Scientist: The target is a PaaI family thioesterase from Chloroflexota, possibly a single domain of it: MKELKAREKDEPIASFLEMRLVEFSPGYAKVKMPVKKEYLNFNGYIFGGIIMSLVDQAFAYATNSLNFPSVASQINIHFIAAPEVGDDLIGECRVLKNGRRVAVSEMTVSGKGGKLIAKATGTTIPVGNSGGG

The starting nanobody, numbered sequentially along its chain, is: QVQLVESGGGLVQAGGSLRLSCAASGRTFSRLIIAWFRQAPGKEREFVAAVLRKGNTFYADSVKGRFTISRDNAKNTVFLQMNSLKPEDTAVYYCAAFDVDDDSLVADIEKYWGQGTQVTVSS

The two are predicted to dock like this:
């Protein structure tokens, strides 16, 4: 296996959830995902894990754009409001600090009209550094 | 400190191909992240494709499968191969370089822009 670079089409979970990279620059990513009825629990609320998956995708794009490969160490998320079926969710990640040993990021999920659905912070650790060598 | 010169734009019929080039100078090329952005009249500049220092690539959904970005560190050049062009791809294409230092605030990342090259896709 040559490199860790995977084509976005080779991520079954991203294709399954219909996530699309909409905006990108080093340290920033915006990913769109539709809310489908299949994502709801028996109470009619979207599973928190689905929202977390969108956060994690934006987080991965943004952090790996600065220091590749980087792996997630921690994500802390607050679920603030429920989206509606038929909405497009917007996951955003901004890397705040790109440190040698740890990077710190903030993430949001917003729905129709800019409604705040979730807010998160996270840390990543670069794993391909040759600084020891 | 980094200078970027785009070339390869022009007029092409729908379904055709173009190859854009971005030549960089003034800084060690291999540490730069290079991206293409485009701007159609009356629209905001939008991301097209990026190639990271280690060669990893990212694409906007609207061009995935049709465009390929690559870099040649020996020639200090990034390429954007654009196939299956559509009228909606008509825009000025800008090369951008991002000089990302370790242990830095992302707000302080230095960004460099070329002057742009026009791509026009006729129906």
């Amino acid at each position: 296996m040559k490199e860790l670079k995977a084509r976005e089409k080779d991520e079954p979970i991203a294709s399954f959830l219909e996530m699309r990279l909409v905006e990108f620059s080093p340290g920033y990513a915006k990913v769109k995902m539709p809310v489908k009825k299949e994502y709801l629990n028996f109470n009619g609320y979207i599973f928190g894990g689905i929202i977390m998956s969108l956060v994690d995708q934006a987080f991965a794009y943004a952090t790996n754009s600065l220091n590749f490969p980087s792996v997630a160490s921690q994500i802390n998320i607050h679920f603030i409001a429920a989206p509606e079926v038929g909405d497009d969710l917007i996951g955003e990640c901004r890397v705040l600090k790109n440190g040698r040993r740890v990077a710190v990021s903030e993430m949001t999920v917003s729905g129709k009209g800019g409604k705040l659905i979730a807010k998160a912070t996270g840390t990543t650790i670069p794993v391909g550094n040759s600084g020891g060598g | 400190q980094v200078q970027l010169v785009e070339s390869g734009g022009g007029l092409v019929q729908a379904g055709g191909s173009l190859r854009l080039s971005c030549a960089a100078s003034g800084r060690t090329f291999s540490r730069l992240i290079i991206a293409w952005f485009r701007q159609a009249p009356g629209k905001e500049r939008e991301f097209v494709a990026a190639v990271l220092r280690k060669g990893n690539t990212f694409y906007a959904d609207s061009v995935k499968g049709r465009f390929t970005i690559s870099r040649d560190n020996a020639k200090n050049t990034v390429f954007l191969q654009m196939n299956s062009l559509k009228p909606e791809d008509t825009a000025v294409y800008y090369c951008a370089a991002f000089d990302v230092d370790d242990d830095s605030l992302v707000a302080d990342i230095e960004k460099y822009w070329g002057q742009g090259t026009q791509v026009t896709v006729s129906s």

Colleague: All the structures and binding effects here are computed predictions, not measurements.

Scientist: The first candidate is F58S/D102S. Phe58 in CDR2 packs against the target's Phe24 and Tyr61, and Asp102 in CDR3 forms a salt bridge with its Arg100. Does binding survive intact?

Colleague: No, it's predicted to weaken, and the binder has no reliable placement. Losing the large hydrophobic side chain is a plausible cause, though the swaps aren't separated.

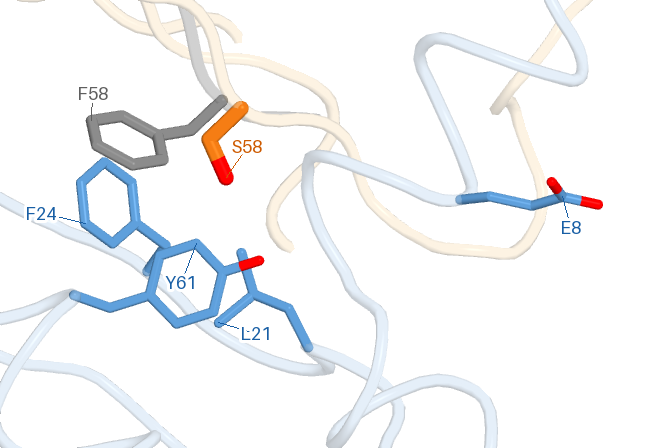
F58S beside target Leu21, Phe24 and Tyr61, with the old side chain gray, the new one orange and target residues blue. Dashes in these pictures mark polar contacts in a single prediction; the text goes by what most predictions agree on, which may be fewer bonds.

Scientist: F58I alone changes that same ring against target Phe24 and Tyr61. Is binding up, down or flat?

Colleague: Predicted up, so this becomes the running best. Isoleucine keeps both partners. The binder's Phe47 also reaches target Glu23, and its Val106 gains packing and a backbone hydrogen bond with target Leu96. A smaller hydrophobic side chain may let the binder settle closer.

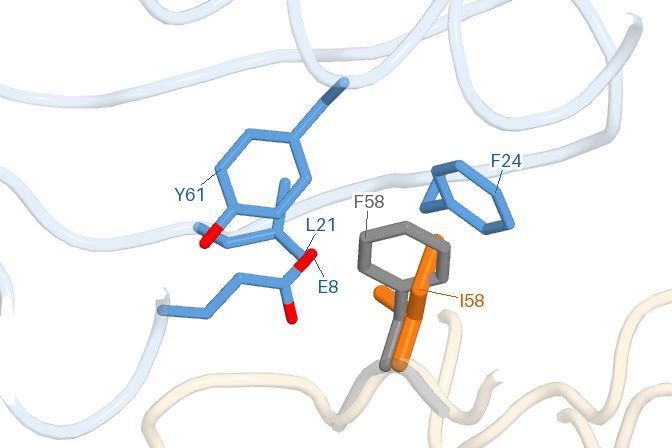
F58I among target Leu21, Phe24 and Tyr61.

Scientist: In CDR2, Arg53 hydrogen-bonds to the target's Leu66 backbone, and Gly55 grazes its Met1. Would skipping R53S/G55F mean missing a better binder?

Colleague: No, predicted binding declines. Neither new residue holds a contact, and the binder's Asp61 loses its backbone hydrogen bond to target Leu21. The loop may need glycine's flexibility, but either swap could be responsible.

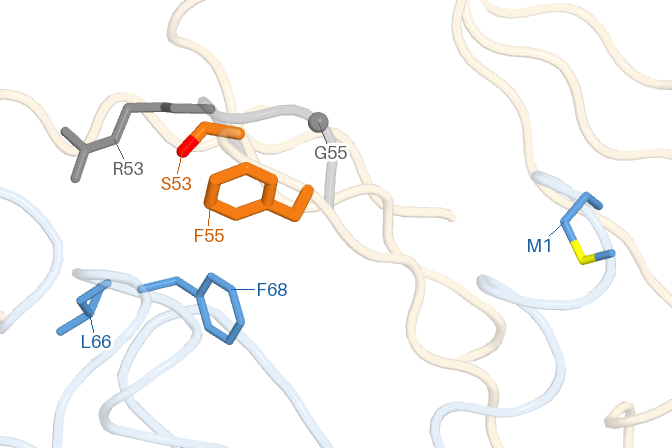
R53S/G55F near target Met1, Leu66 and Phe68.

Scientist: In CDR3, Val100 rests on target Leu66 and Leu105 on target Lys97. Is binding preserved, improved or reduced by V100L/L105K?

Colleague: Reduced, in the prediction. Leu100 keeps its partner, but Lys105 only brushes target Leu96. The binder also loses backbone hydrogen bonds to target Leu21, Leu96 and Asn98. A positive charge beside the target's lysine may be unwelcome.

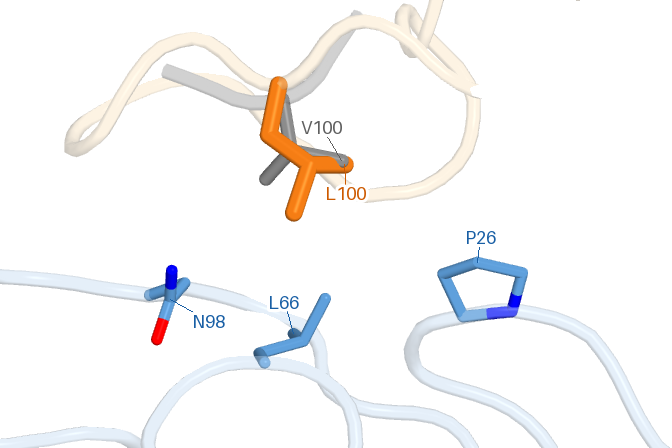
V100L with target Pro26, Leu66 and Asn98.

Scientist: In the running best, Asp102 only skims the target's Asn98 to Arg100 stretch, while Ser104 pairs backbones with that Asn98. Does binding withstand D102Y/S104W?

Colleague: No, it's predicted to weaken sharply, with no trustworthy pose. Such bulky rings might crowd the backbone pairing, but that's a guess.

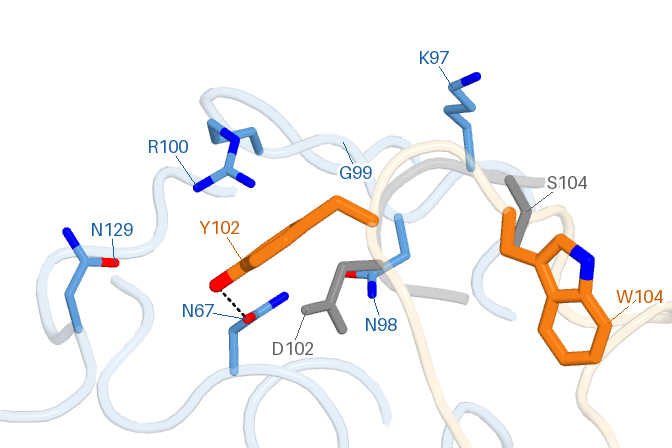
D102Y/S104W near target Lys97, Asn98, Gly99 and Arg100.

Scientist: N56A/I58L is in CDR2, where Asn56 touches target Met1, Leu4 and Phe68, and Ile58 sits on target Phe24 and Tyr61. Up, down or flat?

Colleague: Far down, by prediction, and the binder's position is uncertain. Alanine offers less surface and leucine branches differently from isoleucine, so either could spoil the fit.

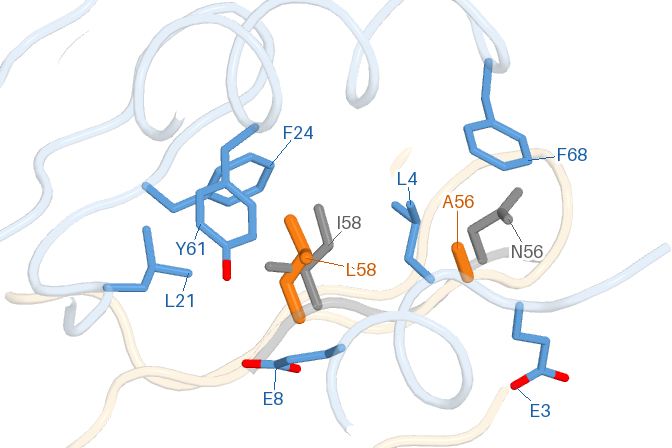
N56A/I58L with target Leu4, Phe24, Tyr61 and Phe68.

Scientist: Ile33 in CDR1 lies against target Pro26. Asp103 in CDR3 has a salt bridge to target Lys97 and a backbone bond to target Asn98. If I drop I33L/D103Y, do I lose a better binder?

Colleague: No, expected binding falls steeply, and no dependable complex emerges. Tyrosine can't make the salt bridge, though reshaping the contact with the target's proline could matter too.

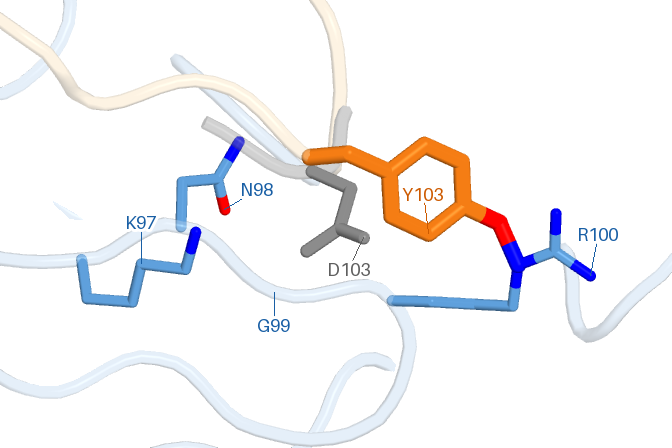
D103Y beside target Lys97, Asn98 and Arg100.

Scientist: N56I/D102S replaces the asparagine touching target Met1, Leu4 and Phe68, and the aspartate skimming target Arg100. Preserved, improved or reduced?

Colleague: Predicted binding is preserved, and the running best stands. Ile56 keeps only target Phe68, while Ser102 pairs backbones with target Arg100. The aspartate looks dispensable here, which points toward F58S as the first candidate's problem.

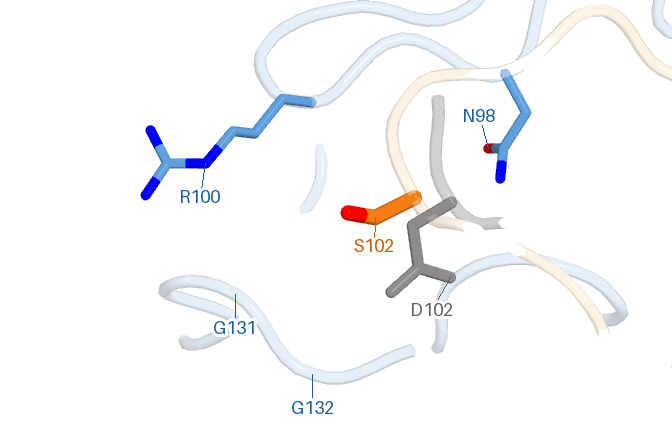
D102S near target Asn98 and Arg100.

Scientist: Gly55 and Asp102 make only glancing contact, around target Met1 and Arg100 respectively. Does binding come through G55P/D102M intact?

Colleague: No, modelled binding weakens. Pro55 has no stable partner. Met102 packs against target Arg100, but the binder's Asp103 trades its salt bridge to target Lys97 for hydrogen bonds involving backbone. Proline might also strain CDR2.

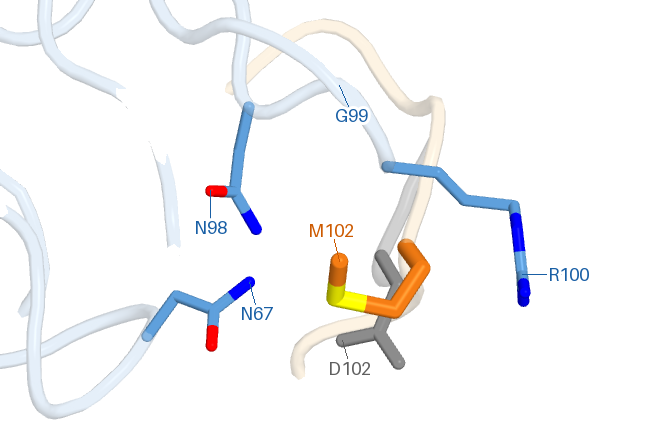
D102M with target Asn98, Gly99 and Arg100.

Scientist: I33T/N56I changes the isoleucine on target Pro26 and the asparagine on target Met1, Leu4 and Phe68. Which way does binding go?

Colleague: Down, as predicted. Thr33 still meets the proline, and Ile56 touches target Leu4 and Phe68. Since N56I was tolerated alongside D102S, I suspect threonine is too polar for that contact.

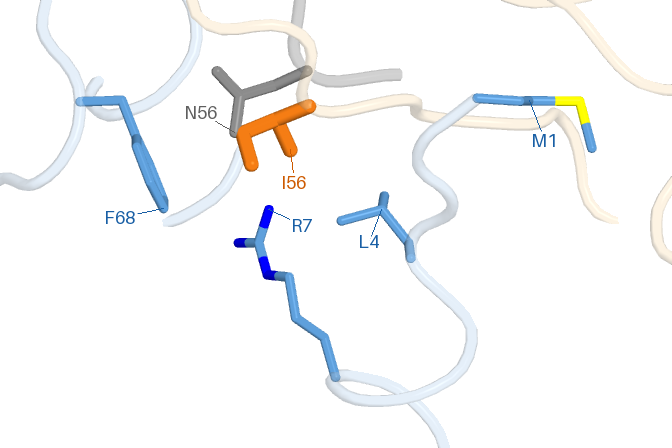
N56I among target Met1, Leu4 and Phe68.

Scientist: I'm tempted to drop R53Q/S104N, whose old residues bond to the backbones of target Leu66 and Asn98. Would I miss a better binder?

Colleague: No, it's predicted to bind about the same. Gln53 merely brushes target Ser65, while Asn104 keeps the backbone bond. The binder's Asp103 loses its salt bridge, but its Lys64 gains one with target Asp10, perhaps compensating. Arg53 seems replaceable, which casts more suspicion on G55F earlier.

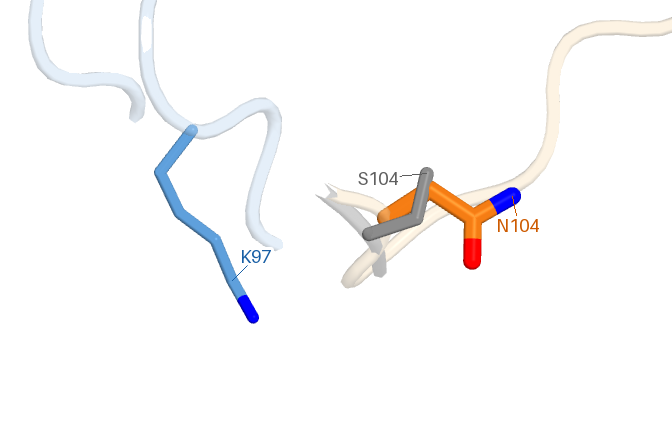
S104N beside target Lys97.

Scientist: Gly55 grazes target Met1. Val106 in CDR3 packs against target Val95 and Leu96 and bonds to the latter's backbone. Does G55N/V106R preserve, improve or reduce binding?

Colleague: It reduces predicted binding. Asn55 finds no lasting contact, and Arg106 only skims target Leu96 and Asn98. The backbone bonds to target Leu96 and Leu21 go, as does the salt bridge to its Lys97. A long, charged side chain probably suits this hydrophobic spot poorly.

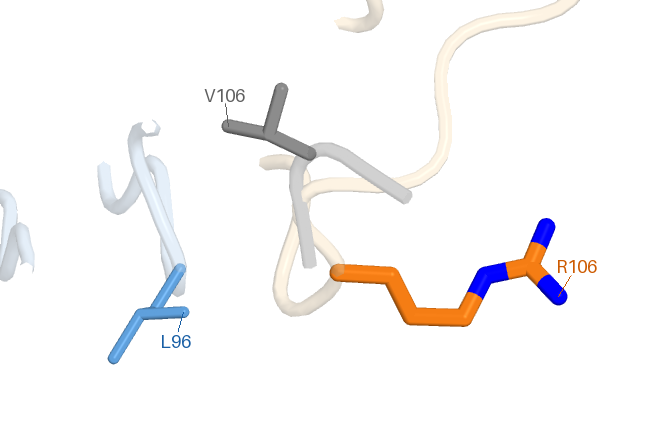
V106R near target Leu96, with the old binder laid onto the new pose.

Scientist: Thr57 in CDR2 lightly touches target Lys5 and Glu8, as Ile109 in CDR3 does target Pro26 and Leu66. Does binding survive T57W/I109W?

Colleague: Not intact; it's predicted to weaken. Trp57 packs against the target's Met1 to Glu3, and Trp109 against its Leu66 and Asn98. But the pose shifts, costing the binder's Ala50 its contact with target Phe24 and its Lys54 a bond to target Phe68. The added bulk seems to displace useful contacts.

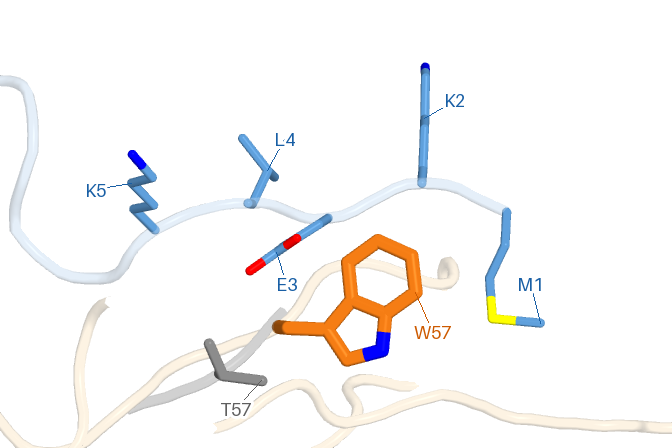
T57W with target Met1, Lys2 and Glu3.

Scientist: Y59I/V106Y replaces a CDR2 tyrosine grazing target Leu21 and the valine on target Val95 and Leu96. Up, down or flat?

Colleague: Computed binding is down. Ile59 holds no contact, and Tyr106 only brushes target Leu96 and Lys97. CDR3 loses its backbone bonds to target Leu96 and Asn98, plus the salt bridge. As with arginine, a large residue at 106 may push the loop off the target's strand.

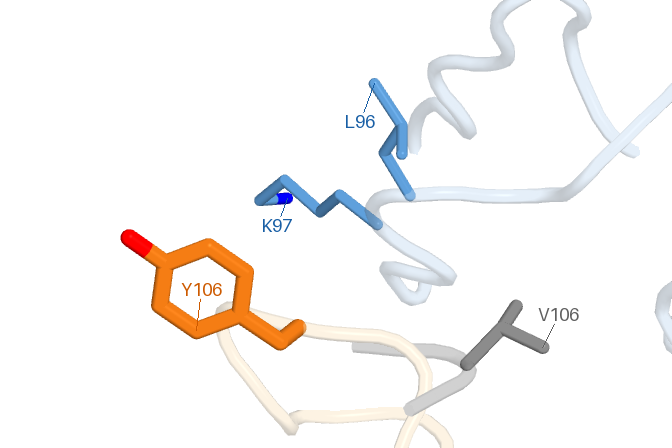
V106Y near target Leu96 and Lys97, with the old binder laid onto the new pose.

Scientist: In CDR3, Phe98 covers target Ser25 and Pro26, and Leu105 leans on target Lys97. Would leaving out F98A/L105Y cost me a better binder?

Colleague: No, predicted binding drops a long way, with no credible pose. Removing the ring from the target's proline probably leaves a gap, though the tyrosine's share is unknown.

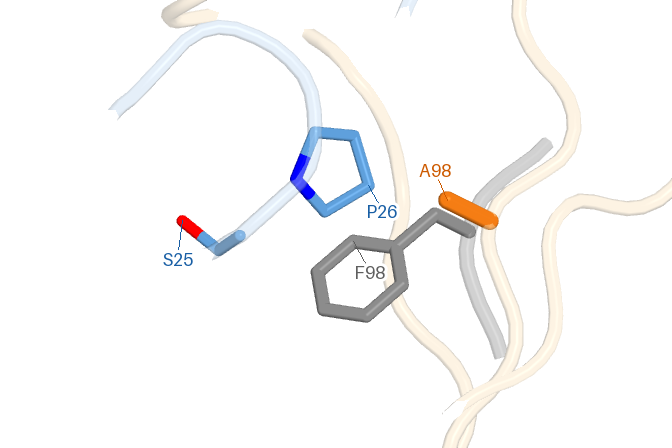
F98A beside target Ser25 and Pro26.

Scientist: N56I/L105W changes the asparagine against target Met1, Leu4 and Phe68, and the leucine against target Lys97. Preserved, improved or reduced?

Colleague: Improved, by prediction, making this the running best. Ile56 touches target Phe68, and Trp105 spans target Leu96 and Lys97. Its broad ring can cover both the leucine and the lysine's hydrocarbon stem. N56I brought no gain in its other pairings, so tryptophan is the likelier contributor, though it isn't isolated.

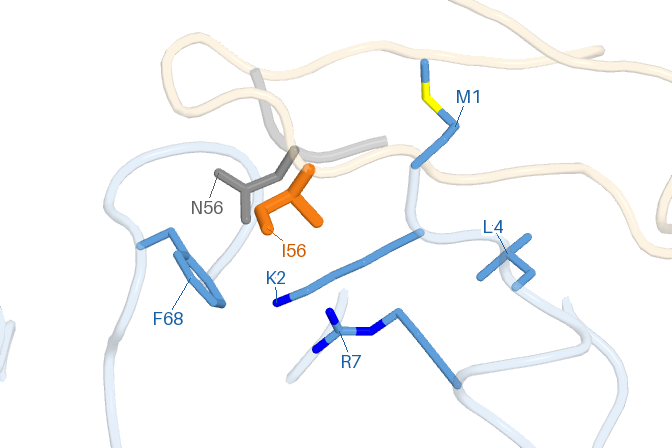
N56I with target Met1, Leu4 and Phe68.

Scientist: Ile58 sits on target Phe24 and Tyr61, and Glu110 in CDR3 has no consistent partner. Does binding hold up after I58F/E110K?

Colleague: No, it's predicted to weaken greatly. Phe58 keeps both partners and adds target Ser65, and the binder's Asp61 gains a salt bridge with target Arg20. Lys110 holds no contact. The contacts don't explain the loss, though it agrees with the earlier preference for isoleucine, and the charge reversal may contribute.

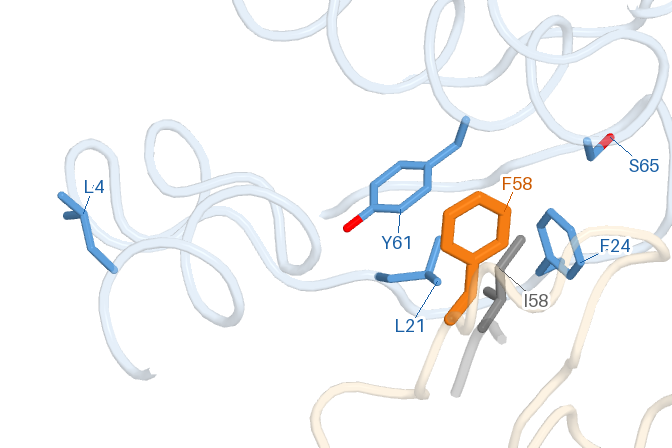
I58F among target Phe24, Tyr61 and Ser65.

Scientist: Ile56 rests on target Phe68, and Thr57 now grazes target Glu3. Is binding up, down or flat after I56P/T57N?

Colleague: Far up, in the prediction, so both swaps join the running best. Pro56 stays on target Phe68, and Asn57 has no steady partner. No new contact accounts for the gain. Proline may hold CDR2 in a suitable shape, but neither swap can be credited alone.

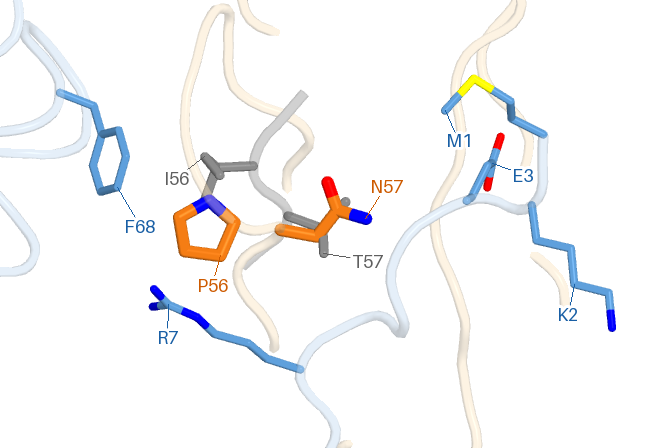
I56P/T57N near target Met1, Glu3 and Phe68.

Scientist: Which design is best overall?

Colleague: That one, which carries N56P/T57N/F58I/L105W relative to the start. It has a confidently modelled interface and far better predicted binding: QVQLVESGGGLVQAGGSLRLSCAASGRTFSRLIIAWFRQAPGKEREFVAAVLRKGPNIYADSVKGRFTISRDNAKNTVFLQMNSLKPEDTAVYYCAAFDVDDDSWVADIEKYWGQGTQVTVSS

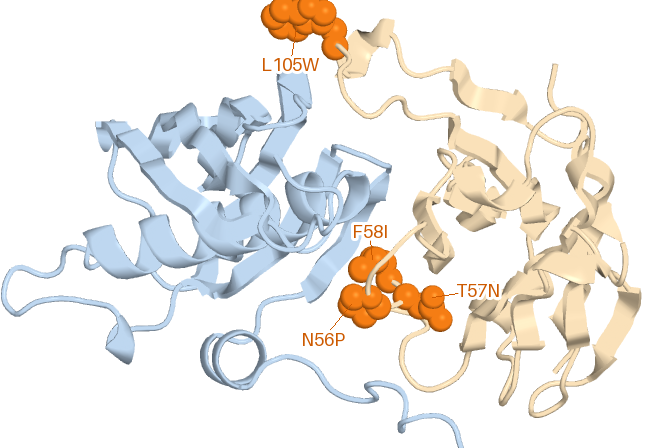
The whole final complex, with the target pale blue, the binder pale orange and side chains that differ from the start as orange spheres.

Scientist: So what does this target want from a binder?

Colleague: The predictions favor hydrophobic cover for the target's Phe24 and Tyr61, with the binder's Ile58 against both and its Phe47, Ala50 and Leu52 around the former. They favor keeping binder Ile33 and Phe98 on target Pro26, Val100 on target Leu66, and Pro56, paired with Asn57, at target Phe68.

Along the target's Val95 to Asn98 strand, they favor a compact Val106, a broad Trp105 and an acidic Asp103 facing target Lys97. Backbone bonds run from binder Ser104 and Val106 to that strand, and from binder Asp61 to target Leu21. Binder positions 53, 102 and 104 tolerate some modest polar swaps.

The predictions argue against replacing the binder's Gly55, shrinking its Phe98, placing lysine at 105, or adding bulk at 57, 104, 106 or 109. Those warnings all come from paired swaps, so each is tentative. Extra contacts alone don't ensure better predicted binding, especially when they disturb the pose.